# A minibinder against Pseudomonadota cytochrome c

The binder covers a mostly helical face of a cytochrome c from Pseudomonadota. Tryptophan, methionine and a glycine-rich loop offer places to pack, with polar and charged side chains scattered among them. Every structure here is a computer prediction and every outcome is inferred from those structures, with nothing measured.

Target sequence: MRHMMLVLSLLLPATLAQAQPPAPPQDTRQLVSMPDLPRSLMRSDMQDHLLALNEIIGHLAENKFDAAAETAEKRMGQSSMGKHAYIARGQGPGRFMPDTMRQMGWNMHDAATEFARVAKSGDQAKSLAALQQVTSSCAACHMSFRTR

Starting binder, 76 residues: MRLRDDVSDEEGFGYFRYFFGFDPDDEDGEGDRVLREVVRYLRQGRPDDAERALAEYLDEHPDDDSARAAKAFVFA

Predicted structure:
Amino acid sequence: MRHMMLVLSLLLPATLAQAQPPAPPQDTRQLVSMPDLPRSLMRSDMQDHLLALNEIIGHLAENKFDAAAETAEKRMGQSSMGKHAYIARGQGPGRFMPDTMRQMGWNMHDAATEFARVAKSGDQAKSLAALQQVTSSCAACHMSFRTR
Amino acid sequence: MRLRDDVSDEEGFGYFRYFFGFDPDDEDGEGDRVLREVVRYLRQGRPDDAERALAEYLDEHPDDDSARAAKAFVFA
Repeated sequence: MRHMMLVLSLLLPATLAQAQPPAPPQDTRQLVSMPDLPRSLMRSDMQDHLLALNEIIGHLAENKFDAAAETAEKRMGQSSMGKHAYIARGQGPGRFMPDTMRQMGWNMHDAATEFARVAKSGDQAKSLAALQQVTSSCAACHMSFRTR
Repeated sequence: MRLRDDVSDEEGFGYFRYFFGFDPDDEDGEGDRVLREVVRYLRQGRPDDAERALAEYLDEHPDDDSARAAKAFVFA
């Protein structure tokens, strides 16, 4: 007596394994939490600092060293630090910053005041070296911290 | 921590007052007094004395977050 073996062929669906796209790079910067008002004032300052840097470079390109110095001191130097005091009403951004972020912010204002002093010498190479210290301070903070 | 010699005591006070978020409506308060002392110490190159002044203030004002931030800043 022949045993009829029913070979039940399980047709497994051939699912094509799709490669997942690589994940976007992780943002490893430290998130800094602060209220909306100081955060908005700080973002406004970051935009203004970029405009100020563009003007400083333009002045140096035209050998207008006194104008470069004045722009740097007024817009980015120690003299710029109080410009939001009236609006901030005791919500200055520094009280919400990590310690290293506060030091980087101060180092930027200090570097900009030093650039303003150096630029008055009228030496292009020294002025650009001092300006690099300003932009190095910007990079140090922006590579380390985020507010969003 | 050190202020530049070309920053007056009043300018330095104004910068710290804003940056650390001391209340501008509480003029002549103990917060303003300690900040003026801190600015003098920093101008003299005495950051340890500035930190000590803020630590003493904080013993009597333990909830002052602005002073706490300033103390951490001058300590570094």

The binder's first helix lies along the target's Q78 to G94 stretch and reaches R102 and W106. Its N-terminal loop and fourth helix also meet W106. Each round makes one or more swaps in the template, the best design so far, and is compared with it. Swaps always refer to binder residues.

## Round 1: F19T and F73T

F19, in helix 1, rests against target M81, G94 and R102 and shares a backbone hydrogen bond with G94. F73, in helix 4, packs against target R102, Q103 and W106, and its backbone hydrogen-bonds to Q103. The predicted effect of F19T with F73T is reduced target engagement relative to the template.

The variant has no reliable placement on the target. Two small polar threonines probably cover too little of the surface the rings occupied, though neither can be blamed alone.

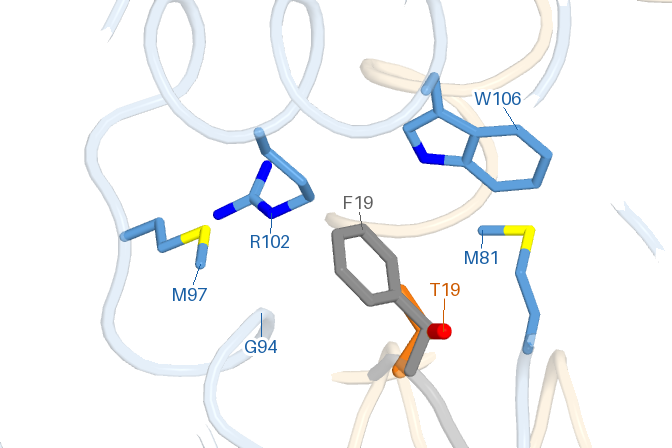
F19T near target M81, G94 and R102, with the old side chain gray, the new one orange and target residues blue. Dashes in these pictures mark polar contacts in a single prediction; some don't hold up in repeat predictions, and the text doesn't count them.

## Round 2: Y15Q

Y15, in helix 1, lies against target Q78 and M81. In the Y15Q variant, predicted recognition of the target is about equal to the template's.

Q15 keeps both contacts and hydrogen-bonds to the backbone of Q78. Elsewhere, binder D25 gains a salt bridge with target R89, while F19 stops packing against G94. Glutamine seems long enough to stand in for the ring. The template keeps Y15.

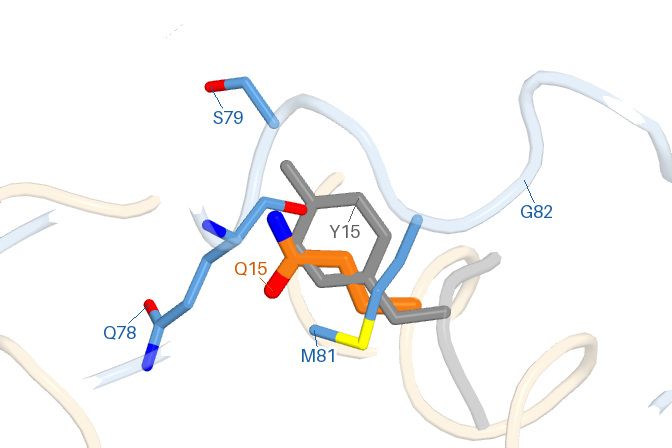
Y15Q beside target Q78, S79, M81 and G82.

## Round 3: R4M

R4, in the N-terminal loop, leans on target Q78 and T113. The R4M swap is predicted to reduce affinity for the target.

No dependable binding mode emerges. Methionine keeps much of arginine's length but none of its charge, which may matter with the target's acidic D110 and E114 nearby.

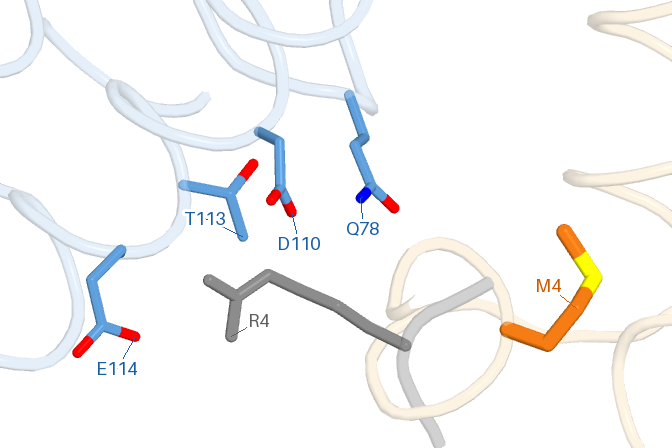
R4M, overlaid on the template's pose, with target Q78, D110, T113 and E114.

## Round 4: L3N

L3, in the same loop, sits against target W106. With L3N, binding is expected to decrease relative to the template.

The binder's position becomes uncertain. A polar amide is plausibly a poorer neighbor for the tryptophan ring than leucine, although the swap could also alter the loop's shape.

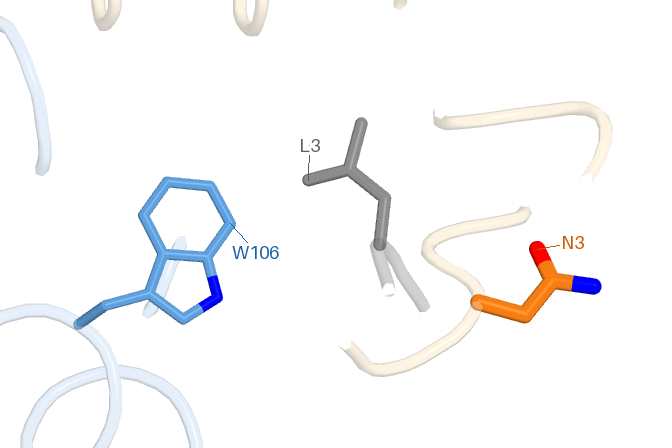
L3N next to target W106.

## Round 5: F73R

F73 is the helix 4 ring that meets target R102, Q103 and W106. Our model suggests that F73R hinders recognition of the target.

The complex cannot be modelled with confidence. Arginine can stack on tryptophan, but here it would bring a positive charge close to target R102 and give up a nonpolar contact.

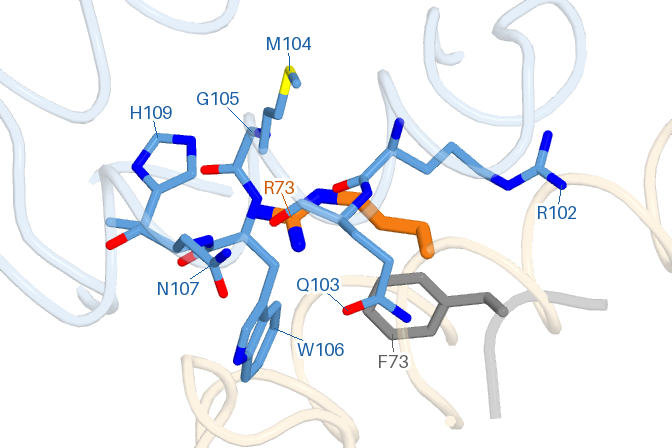
F73R, overlaid on the template's pose, near target R102, Q103 and W106.

## Round 6: L3I and F73E

Both L3 and F73 touch target W106, and F73 also meets R102 and Q103. On this prediction, L3I with F73E would make binding weaker.

No convincing pose is found. Glutamate might pair with R102, but threonine, arginine and glutamate at binder position 73 have now all appeared in poorer variants, suggesting a preference for nonpolar side chains. Isoleucine's different branching could also contribute.

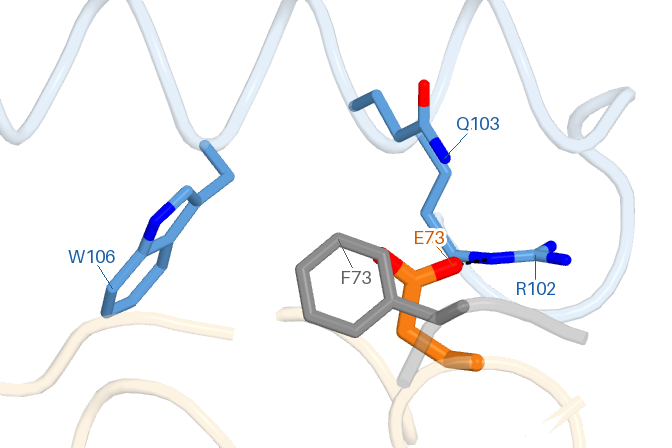
F73E beside target R102, Q103 and W106.

## Round 7: Y18D and A69P

Y18, in helix 1, spreads across target G82, H84, A85, A88, G92 and P93. A69, in helix 4, only grazes target R95 and R102. The modelled effect of Y18D with A69P is reduced engagement of the target.

The variant finds no well-defined seat. Aspartate puts a short, charged group where a broad ring lay, and proline can disrupt a helix. Either could account for the loss.

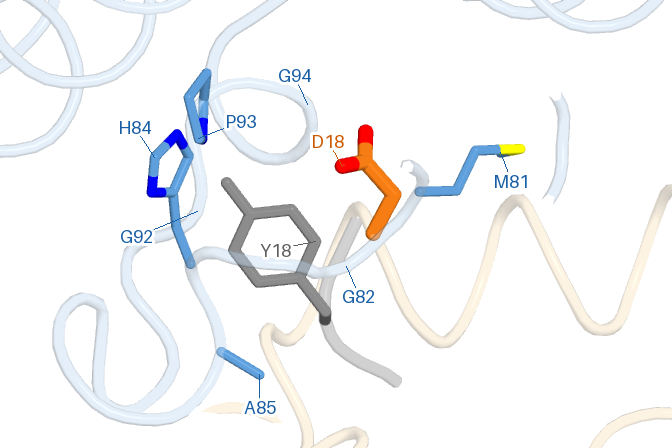
Y18D among target G82, H84, A85, G92 and P93.

## Round 8: G21N

G21, in the loop after helix 1, brushes target G90, G92 and R95. In the G21N variant, predicted recognition is poorer than in the template.

The docking becomes unreliable, which such light contacts do little to explain. Glycine may permit a tight turn or a close approach that leaves no room for a side chain.

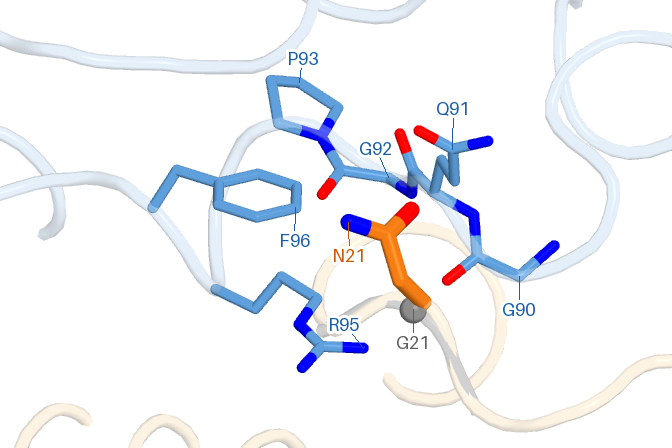
G21N, overlaid on the template's pose, near target G90, G92 and R95.

## Round 9: F73M

F73 packs against target R102, Q103 and W106, with a backbone hydrogen bond to Q103. The F73M swap is predicted to enhance affinity greatly.

M73 packs against the same residues, without the hydrogen bond. Elsewhere, the backbone of binder R2 hydrogen-bonds to target Q78, and D25 forms a salt bridge with R89. Methionine is nonpolar like phenylalanine but more flexible, so it may let the whole binder settle more comfortably. This variant becomes the template.

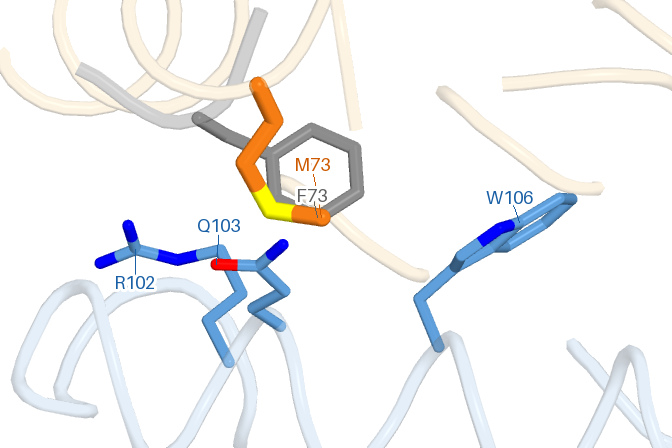
F73M with target R102, Q103 and W106.

## Round 10: F19M

In the new template, F19 of helix 1 rests on target R102. With F19M, binding is expected to decrease relative to the template.

M19 keeps R102, reaches target G94 and M97, and forms a backbone hydrogen bond with R95. These added contacts do not explain the decline, and a wider reach need not mean a better fit. The template keeps F19.

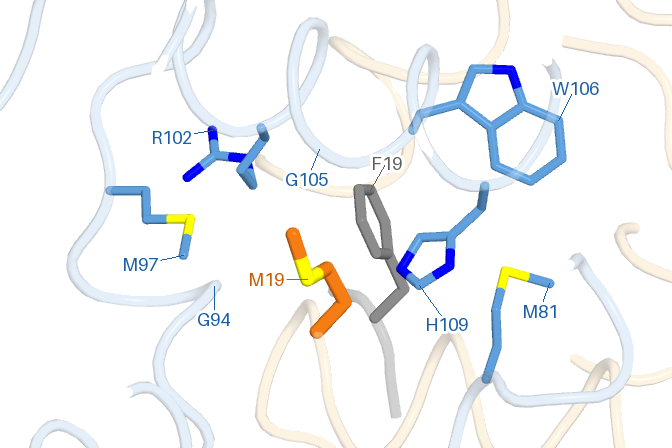
F19M near target G94, M97 and R102.

## Round 11: M1W

M1, at the binder's N-terminus, lies against target W106. Our model suggests that M1W severely hinders recognition.

The binder no longer has a credible position. Two tryptophans can pack together, but a bulky, rigid ring may not fit where a slender methionine does.

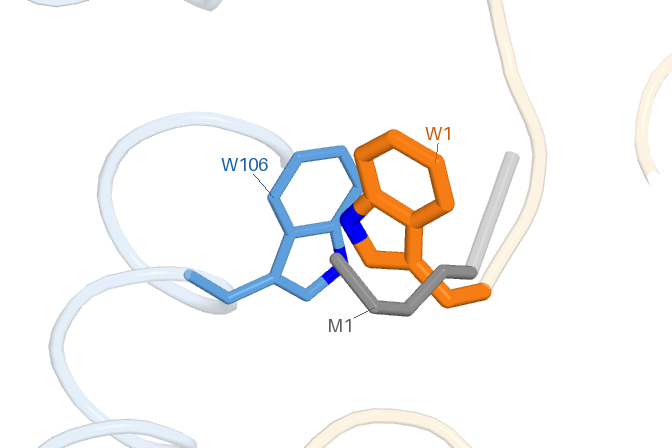
M1W, overlaid on the template's pose, beside target W106.

## Round 12: R4G and F19L

R4 now forms a salt bridge with target E73, packs against Q78 and T113, and hydrogen-bonds to Q78 through its backbone. F19 rests on target R102. On this prediction, R4G with F19L would make binding much weaker.

No trustworthy complex results. Glycine removes the charge and the side-chain packing, and probably loosens the loop. That agrees with R4M, but the share due to F19L is unknown.

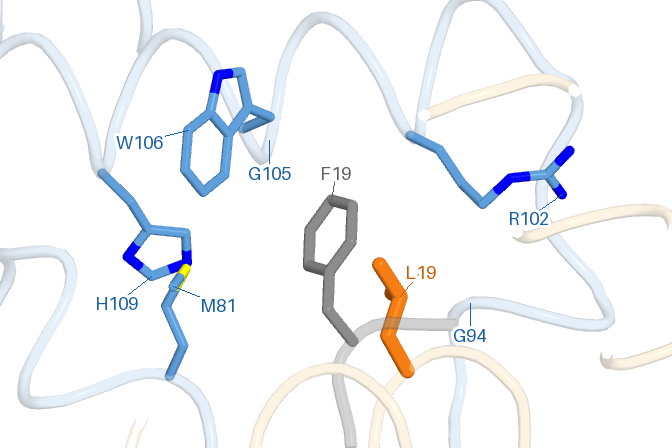
F19L near target M81, G94, R102 and W106.

## Round 13: F20E and F22M

F20, in helix 1, packs against target R102, while F22, in the following loop, makes only glancing contact with target G90. The predicted effect of F20E with F22M is sharply reduced engagement.

The pose is left unresolved, even though glutamate could in principle pair with R102. That arginine may be better served by a ring lying along it, or losing two phenylalanines may unsettle the binder's own packing.

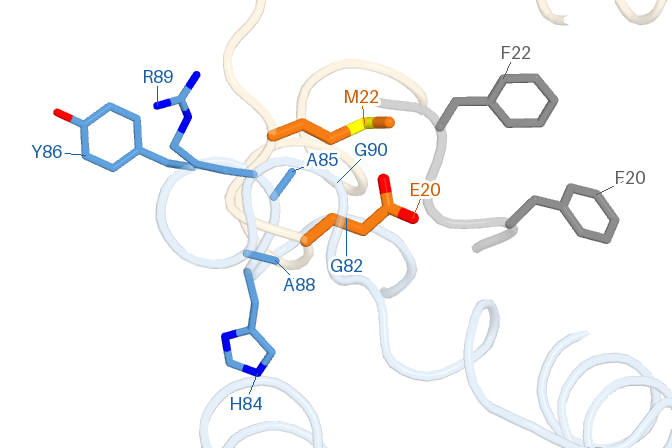
F20E and F22M, overlaid on the template's pose, with target A85, Y86, R89 and G90.

## Round 14: G14D and F19M

G14, in helix 1, has no consistent contact with the target, and F19 lies on target R102. In the variant with G14D and F19M, predicted recognition is improved over the template.

D14 packs against target G82 and A85. M19 meets G94 and M97 and shares a backbone hydrogen bond with R95. Because F19M alone did worse on this same template, G14D makes the difference, at least alongside M19. It may fill a gap or steady the helix, since glycine favors helices poorly. Both swaps enter the template.

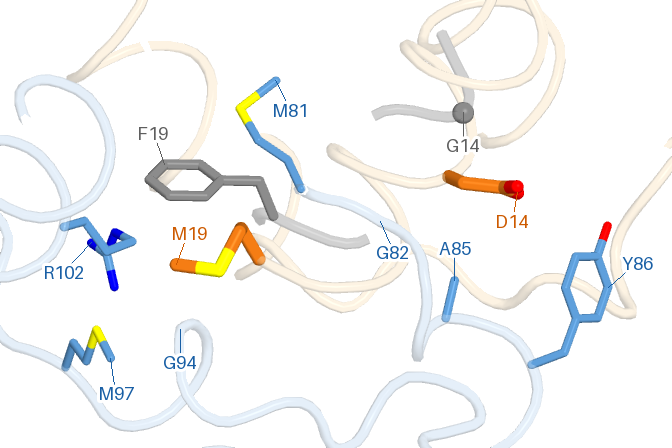
G14D and F19M with target G82, A85, G94 and M97.

## Round 15: E11A, Y18W and A72S

In helix 1, E11 touches target S79, and Y18 covers H84, A85, A88, G92 and P93. A72, in helix 4, skims target D99 and Q103. Together, E11A, Y18W and A72S are predicted to enhance affinity.

A11 still touches S79, W18 keeps the tyrosine's partners and adds target L41, and S72 skims D99 and R102. Binder R4 now packs against E114, and M19 gains P93 and a backbone hydrogen bond with G94. L3 leaves W106, so that contact appears dispensable here. The larger ring at position 18 is a plausible contributor, but no swap is isolated. All three are carried forward.

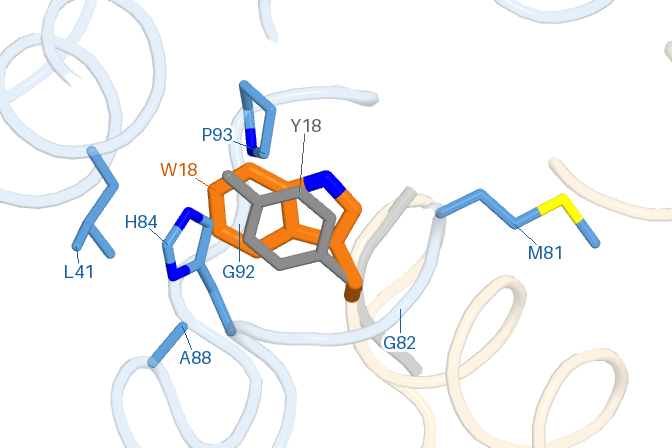
Y18W among target L41, H84, A88, G92 and P93.

## Round 16: V7N and R17V

V7, in the N-terminal loop, packs against target Q78, and R17, in helix 1, hydrogen-bonds to target Y86. With V7N and R17V, binding is expected to fall far below the template's.

The model cannot place the binder with any assurance. Asparagine makes a nonpolar contact polar, and valine can neither reach as far as arginine nor replace its hydrogen bond. Either change could be responsible.

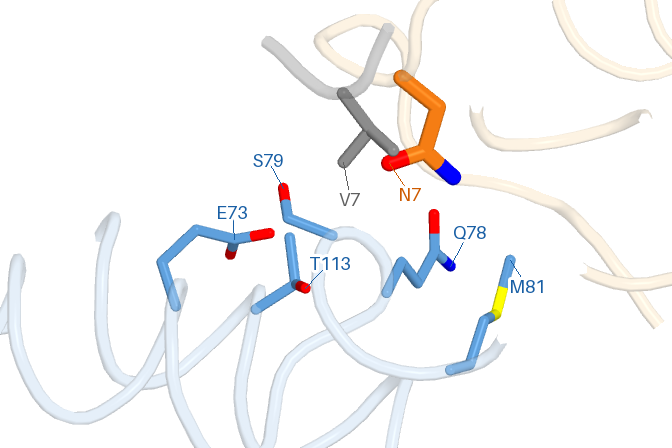
V7N, overlaid on the template's pose, near target Q78, S79 and M81.

## The resulting design

The best design is the round 15 variant, carrying E11A, G14D, Y18W, F19M, A72S and F73M. It is predicted to bind far better than the starting design, with a confidently modelled interface.

Final sequence: MRLRDDVSDEAGFDYFRWMFGFDPDDEDGEGDRVLREVVRYLRQGRPDDAERALAEYLDEHPDDDSARAAKSMVFA

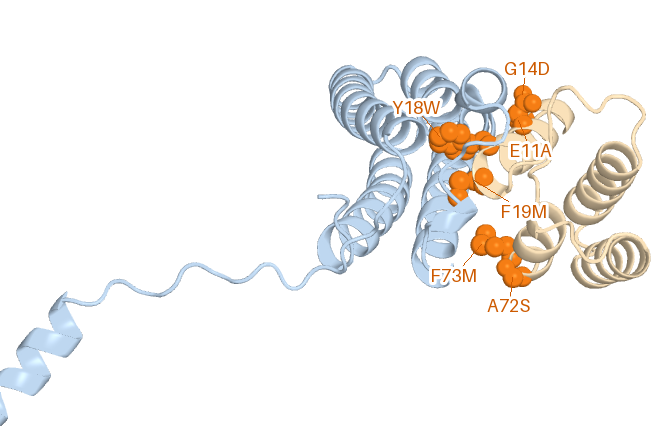
The final complex, with the target pale blue, the binder pale orange and side chains that differ from the start as orange spheres.

## What this target wants

The predictions favor nonpolar packing by binder helices 1 and 4. Position 18 suits a broad aromatic ring over the target's H84 to P93 stretch. Position 73 does best with flexible methionine against target R102 and Q103, the clearest single gain, and F20 also rests on R102. M19 fits by the target's G94 and M97, but is favored only in company with D14, which packs against G82 and A85. Position 15 accepts tyrosine or glutamine.

Polar contacts flank this core. The favored design keeps arginine at position 4, where it forms salt bridges with target D110 and E114 despite the nearby positive charge of R117. The backbones of binder R2 and R4 hydrogen-bond to target Q78, while R17 bonds to Y86 and D25 pairs with R89.

The predictions argue against charged side chains at binder position 73, tryptophan in place of M1 beside target W106, asparagine at 3 or 21, and an uncharged residue at 4. With less certainty, since these swaps came in pairs, they also discourage trading the rings at 18, 19 and 20 for small polar or acidic residues, or giving up V7 and R17.